# Designing a nanobody against a Bifidobacterium toxin

The target is a toxin from Bifidobacterium: MYYNISDWRNQSDIQVYRCALKHGIDPDDSLYVAYHPQEVLVLREDPPKMLCLGFTQSGTMLEVIVLYEEQTARWVLIHAMKLRKQYRPYLERGGYRLFERGLW

The starting nanobody, numbered sequentially along its chain: QVQLVESGGGLVQPGGSLRLSCAASGSNFIFIIMGWYRQAPGEQRESVASMFIGDGADYADSVKGRFTISRDNAKNTVALQMNSLKPEDTAVYYCHAEDYDERGDEDYWGQGTQVTVSS

A model of the two together, with the target as the first chain:
Amino acid sequence: MYYNISDWRNQSDIQVYRCALKHGIDPDDSLYVAYHPQEVLVLREDPPKMLCLGFTQSGTMLEVIVLYEEQTARWVLIHAMKLRKQYRPYLERGGYRLFERGLW
Amino acid sequence: QVQLVESGGGLVQPGGSLRLSCAASGSNFIFIIMGWYRQAPGEQRESVASMFIGDGADYADSVKGRFTISRDNAKNTVALQMNSLKPEDTAVYYCHAEDYDERGDEDYWGQGTQVTVSS
Repeated sequence: MYYNISDWRNQSDIQVYRCALKHGIDPDDSLYVAYHPQEVLVLREDPPKMLCLGFTQSGTMLEVIVLYEEQTARWVLIHAMKLRKQYRPYLERGGYRLFERGLW
Repeated sequence: QVQLVESGGGLVQPGGSLRLSCAASGSNFIFIIMGWYRQAPGEQRESVASMFIGDGADYADSVKGRFTISRDNAKNTVALQMNSLKPEDTAVYYCHAEDYDERGDEDYWGQGTQVTVSS
């Protein structure tokens, strides 16, 4: 079963690891972006590692990484920080209205 | 086990061109950032160009318009096309990559390749 096992959004108890606190992002904000990403990029397929780009509820743009930890058989959140300026064009380009992106 | 291997350095006259290449081995993942730093004798290592996963690129002011970075994410390679070279571009150029895992931030560096611009 491909997508259910690999999809971190199906796991309600994603742990935010200490290394993800390094840049001062509130874990609740990091989790919100992981569950509601505007863009997801696959960094590694096996075991899966995902870069999530999106906005907190207050409108702050974040980059967040979740990965599947084989030792625990759980998705964990290991990185969060404010979106680096170099990624802004990527989000702005990917910020086409979702309806229009869906037609491609 | 991740190794970055550079190639393409050398001696060139002012106004000439070189293309640096860097290949990553030992990784089964795409680096978030790949790029190039340089260090001249007696100076601090400085960022020259960096490229993020996707199409975001950043350049030092001193090389804008002369250098072009490109990467192939499927091959985990990054290249730097250096045109209109000047003596002040003389330095050791290092390939650089960033990744993050359960242990935190990881920076990877190549061994460096010498670029010399001299009459």

All structures and binding outcomes here are computed predictions, not measurements.

## 1. What does I32→V do?

The binder's I32, in CDR1, rests against the target's L43. With valine there, the design is predicted to bind more tightly and becomes the running best. V32 keeps the contact with one carbon fewer, so the contacts alone don't explain the gain.

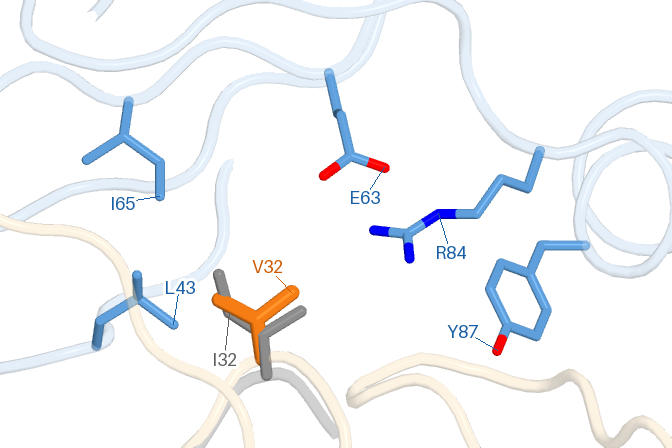
I32→V near the target's L43, R84 and Y87, with the old side chain gray, the new one orange and target residues blue. In every panel, a dashed line is a polar contact in that particular model; the discussion ignores those that don't recur across predictions.

## 2. How does N28→L fare?

N28, also in CDR1, lies against the target's R44. The replacement scores far below the running best. Leucine only grazes R44, and the binder's F52 loses contact with the target's L83. Asparagine's polar amide may be the better neighbor for arginine.

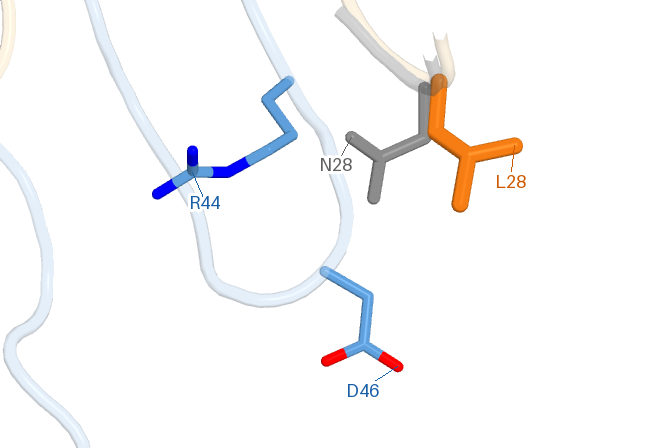
N28→L beside the target's R44 and D46.

## 3. What comes of S50→G + D55→R + D58→E + Y100→H?

In CDR2, S50 and D55 brush the target's Y87 and Y90 respectively, while D58 meets Q86. In CDR3, Y100 sits against the target's I65 and H79, hydrogen-bonds to R84 and uses its backbone to bond with K49.

This variant is a poorer predicted binder. R55 gains a salt bridge to the target's E39 and E58 reaches Y87, but H100 bonds to H79 instead of R84. Losing that bond may outweigh the gains, though no single replacement can be blamed.

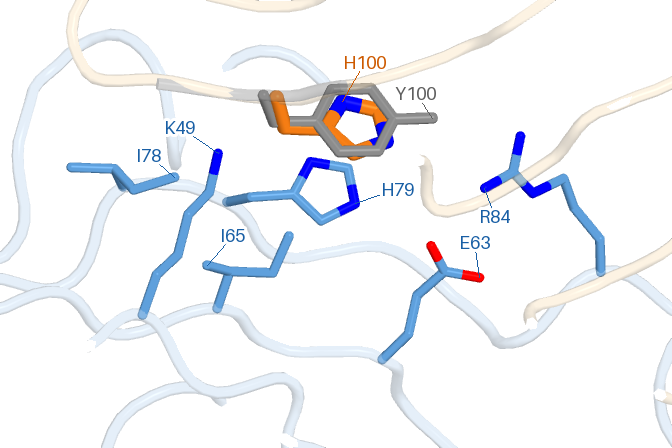
Y100→H among the target's K49, I65, H79 and R84.

## 4. What about N28→T?

Threonine takes the place of the asparagine next to the target's R44. The design is predicted to bind more weakly. T28 makes only glancing contact with the target's L43 and R44, so polarity alone seems insufficient to reproduce asparagine's fit.

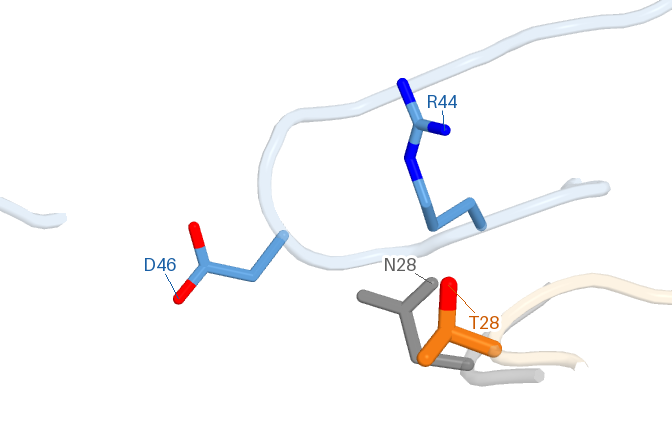
N28→T with the target's R44 and D46.

## 5. Where does F29→S + I30→T + I53→V + E102→R lead?

The binder's F29 touches the target's R44, I30 pairs backbone to backbone with L43, and I53 contacts L41. In CDR3, E102 lies against the target's L67, close to the similarly charged E69.

The combination scores above the running best and takes its place. R102 forms a salt bridge with E69 and contacts Y17 and I78. S29 stays on R44, T30 adds a hydrogen bond to L43's backbone, and V53 shifts to L43 as V32 leaves it. Turning repulsion into attraction at E69 is a plausible reason, although this round cannot apportion credit.

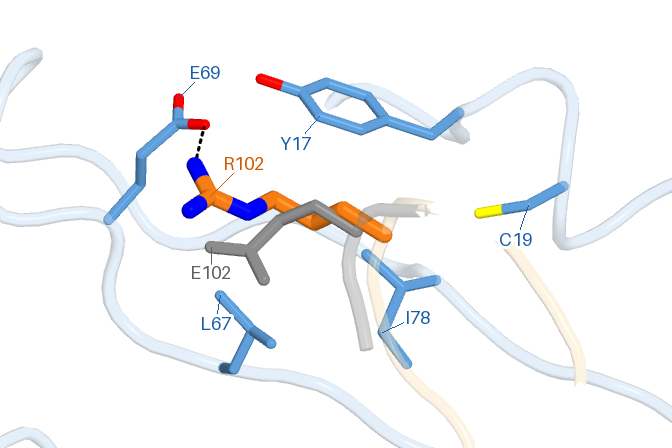
E102→R among the target's Y17, L67, E69 and I78.

## 6. How does N28→T behave in this background?

N28 still contacts the target's R44, but now precedes S29 and T30. This time threonine scores about level with the running best, which stays. T28 again scarcely reaches R44, so that contact doesn't explain the difference from round 4. The altered neighbors may make the loop more tolerant.

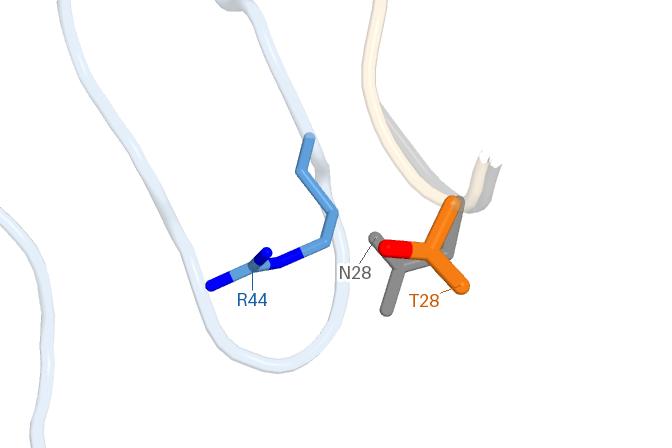
N28→T next to the target's R44.

## 7. What does D105→E change?

CDR3's D105 makes a salt bridge to the target's K22 and a hydrogen bond to H23. Predicted binding is essentially unchanged, and aspartate stays. The longer glutamate keeps the bridge but drops the H23 bond, suggesting that this bond contributes little.

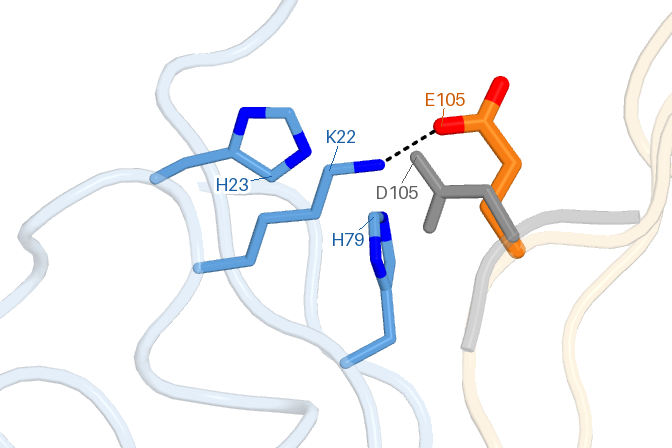
D105→E near the target's K22 and H23.

## 8. What happens with D58→R?

The binder's D58 leans on the target's Q86. Reversing its charge gives an equally good predicted binder, and the replacement is not kept. R58 still meets Q86, a neutral partner that presumably accepts either charge. Elsewhere, T30 loses its extra bond to the target's L43.

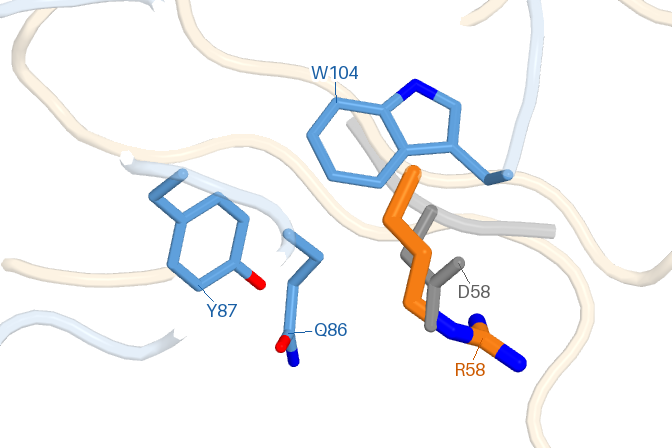
D58→R with the target's Q86 and Y87.

## 9. How does N28→Y + S29→Q + V53→R + D101→E turn out?

N28 and S29 both contact the target's R44, V53 rests on L43, and D101 lightly touches C19 and I78. The variant is predicted to bind far more weakly. It cannot be placed reliably on the target, so its contacts are unknown. Crowding near R44 or a charge beside the hydrophobic L43 could be responsible.

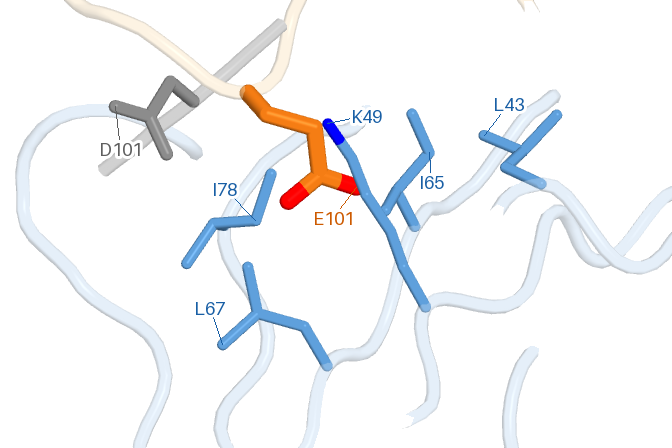
D101→E near the target's I65, L67 and I78, with the variant overlaid on the earlier design's pose.

## 10. What follows from I33→M + Y100→M + D101→M + G104→W?

CDR1's I33 sits against the target's R84 and Y87, and Y100 engages K49, I65, H79 and R84. D101 skims C19 and I78, and G104 skims C19 and K22.

The result is a much poorer predicted binder, with no dependable binding orientation. Methionine cannot supply tyrosine's hydroxyl, and tryptophan may not fit where glycine did, but the cause remains unresolved.

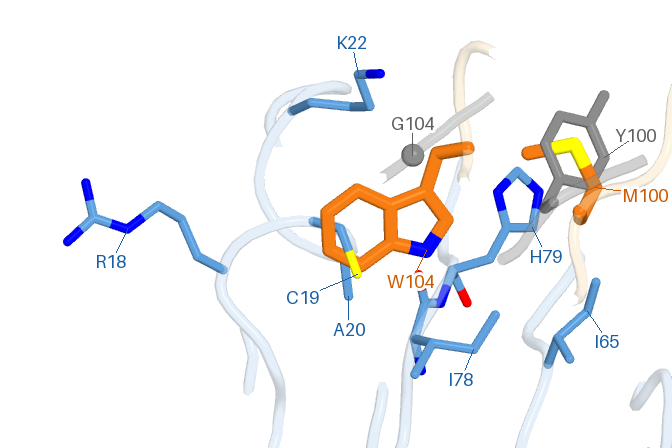
G104→W + Y100→M near the target's C19, K22, I65 and H79, with the variant overlaid on the earlier design's pose.

## 11. What is the effect of F52→L?

CDR2's F52 nestles among the target's L51, L53, L83 and Y87. Leucine scores below the running best. L52 touches Q86 and Y87 but none of the three leucines, so this hydrophobic patch probably needs the ring's size. New contacts elsewhere, including a salt bridge from D55 to the target's R93, do not compensate.

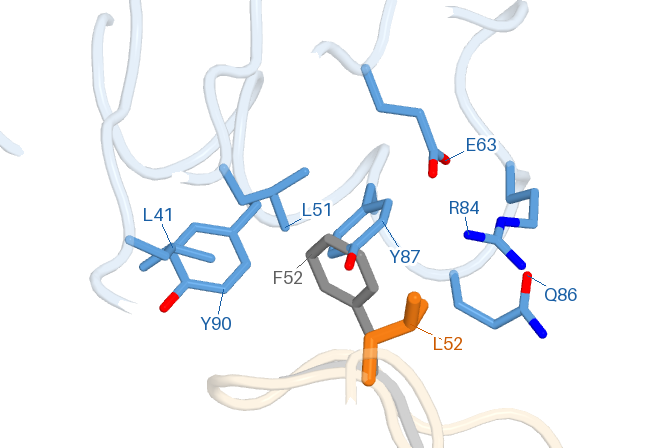
F52→L among the target's L51, Q86 and Y87.

## 12. What does T30→I bring?

T30 touches the target's L43 and bonds to its backbone through both main chain and side chain. Restoring isoleucine leaves predicted binding about the same, and T30 stays. I30 keeps the backbone pairing and the packing, so the hydroxyl looks optional.

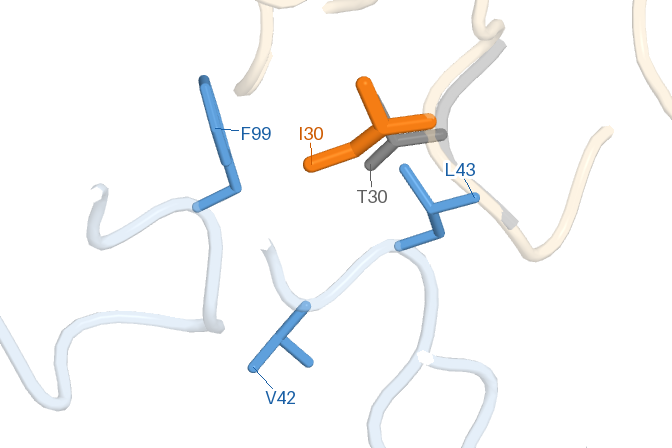
T30→I beside the target's V42 and L43.

## 13. How does Y100→Q compare?

The binder's Y100 contacts the target's I65 and H79 and bonds to K49 and R84. With glutamine, the design is predicted to bind more weakly. Q100 keeps every one of those partners except R84. This lone replacement suggests that the R84 bond, the ring that positions it, or both are valuable.

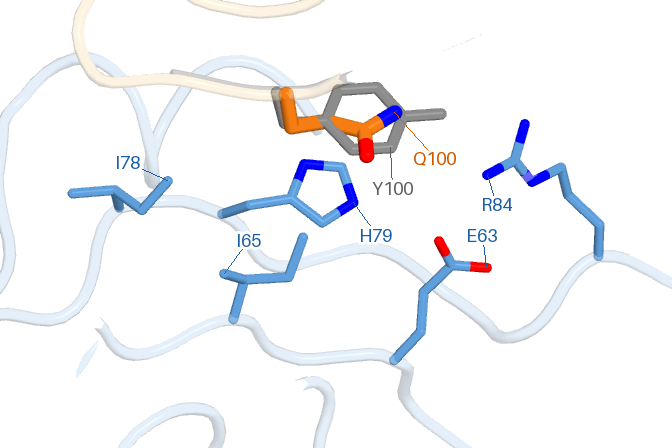
Y100→Q among the target's I65, H79 and R84.

## 14. What results from S29→K + G56→M + D58→W + Y100→F?

S29 touches the target's R44, CDR2's G56 grazes Y87 and Y90, D58 meets Q86, and Y100 bonds to R84. Together the replacements score far below the running best.

M56 gains contacts with the target's P89, Y90 and R93, and W58 stays on Q86. However, F100 lacks the R84 bond, K29 finds no consistent partner, N28 leaves R44, and T30 loses its backbone pairing with L43. Lysine may be repelled by R44, loosening CDR1, though its effect is not isolated.

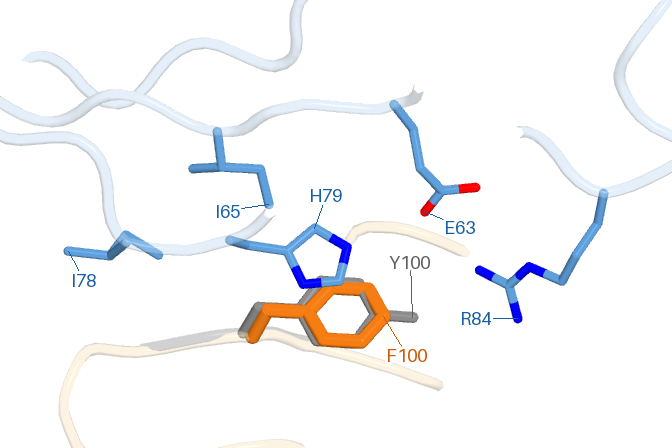
Y100→F with the target's I65, H79 and R84.

## 15. What does S29→L do on its own?

The binder's small, polar S29 lies against the target's R44. Leucine makes a poorer predicted binder. L29 contacts the target's L43 instead, and T30 loses its extra hydrogen bond. Since round 12 gave up that bond without cost, the added bulk or the departure from R44 is the likelier cause.

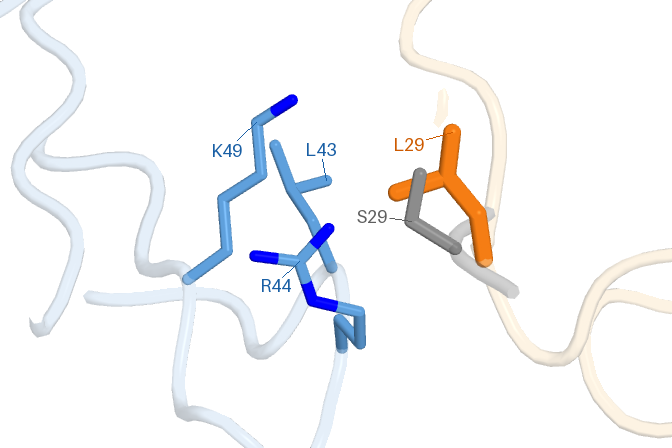
S29→L near the target's L43 and R44.

## 16. What about T30→V?

Valine has nearly the shape of T30 but lacks the hydroxyl that bonds to the target's L43. The two designs score about the same, and threonine stays. V30 preserves the backbone pairing and packing, again suggesting that these matter more than the hydroxyl.

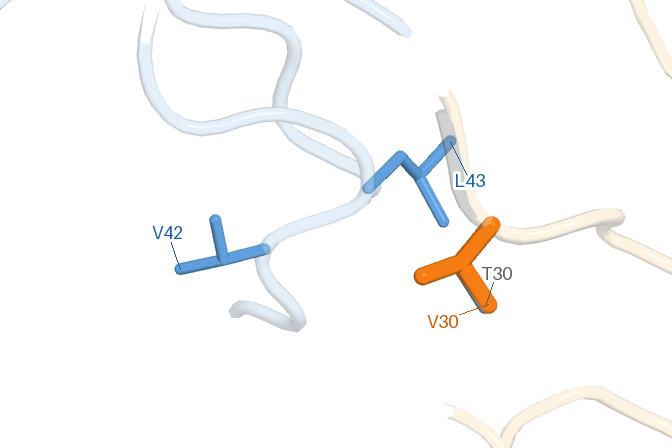
T30→V beside the target's V42 and L43.

## The final design and what the target favors

The best design comes from round 5 and carries F29→S + I30→T + I32→V + I53→V + E102→R. It is predicted to bind far more tightly than the start, with a confidently modelled interface.

Its sequence: QVQLVESGGGLVQPGGSLRLSCAASGSNSTFVIMGWYRQAPGEQRESVASMFVGDGADYADSVKGRFTISRDNAKNTVALQMNSLKPEDTAVYYCHAEDYDRRGDEDYWGQGTQVTVSS

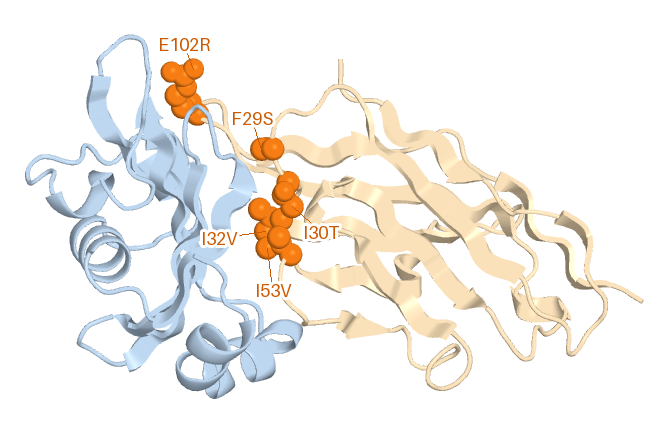
The final complex, with the target pale blue, the binder pale orange and side chains that differ from the start as orange spheres.

The predictions favor two aromatic anchors on the binder: F52 in the patch formed by the target's L51, L53, L83 and Y87, and Y100 against I65 and H79 with its hydroxyl reaching R84. In CDR1, they favor N28 and a small S29 beside the target's R44, valine at 32, and backbone pairing from position 30 to L43, with threonine, valine or isoleucine all acceptable.

The favored CDR3 complements the target's charges: E98 with R84, D99 with K49, R102 with E69, and either acid at 105 with K22. Of these binder positions, only 105 is tested alone. Position 58 tolerates either charge.

The predictions argue against leucine at binder positions 28 or 29, shrinking F52, and giving up Y100. Extra contacts elsewhere do not rescue the variants that disturb these positions.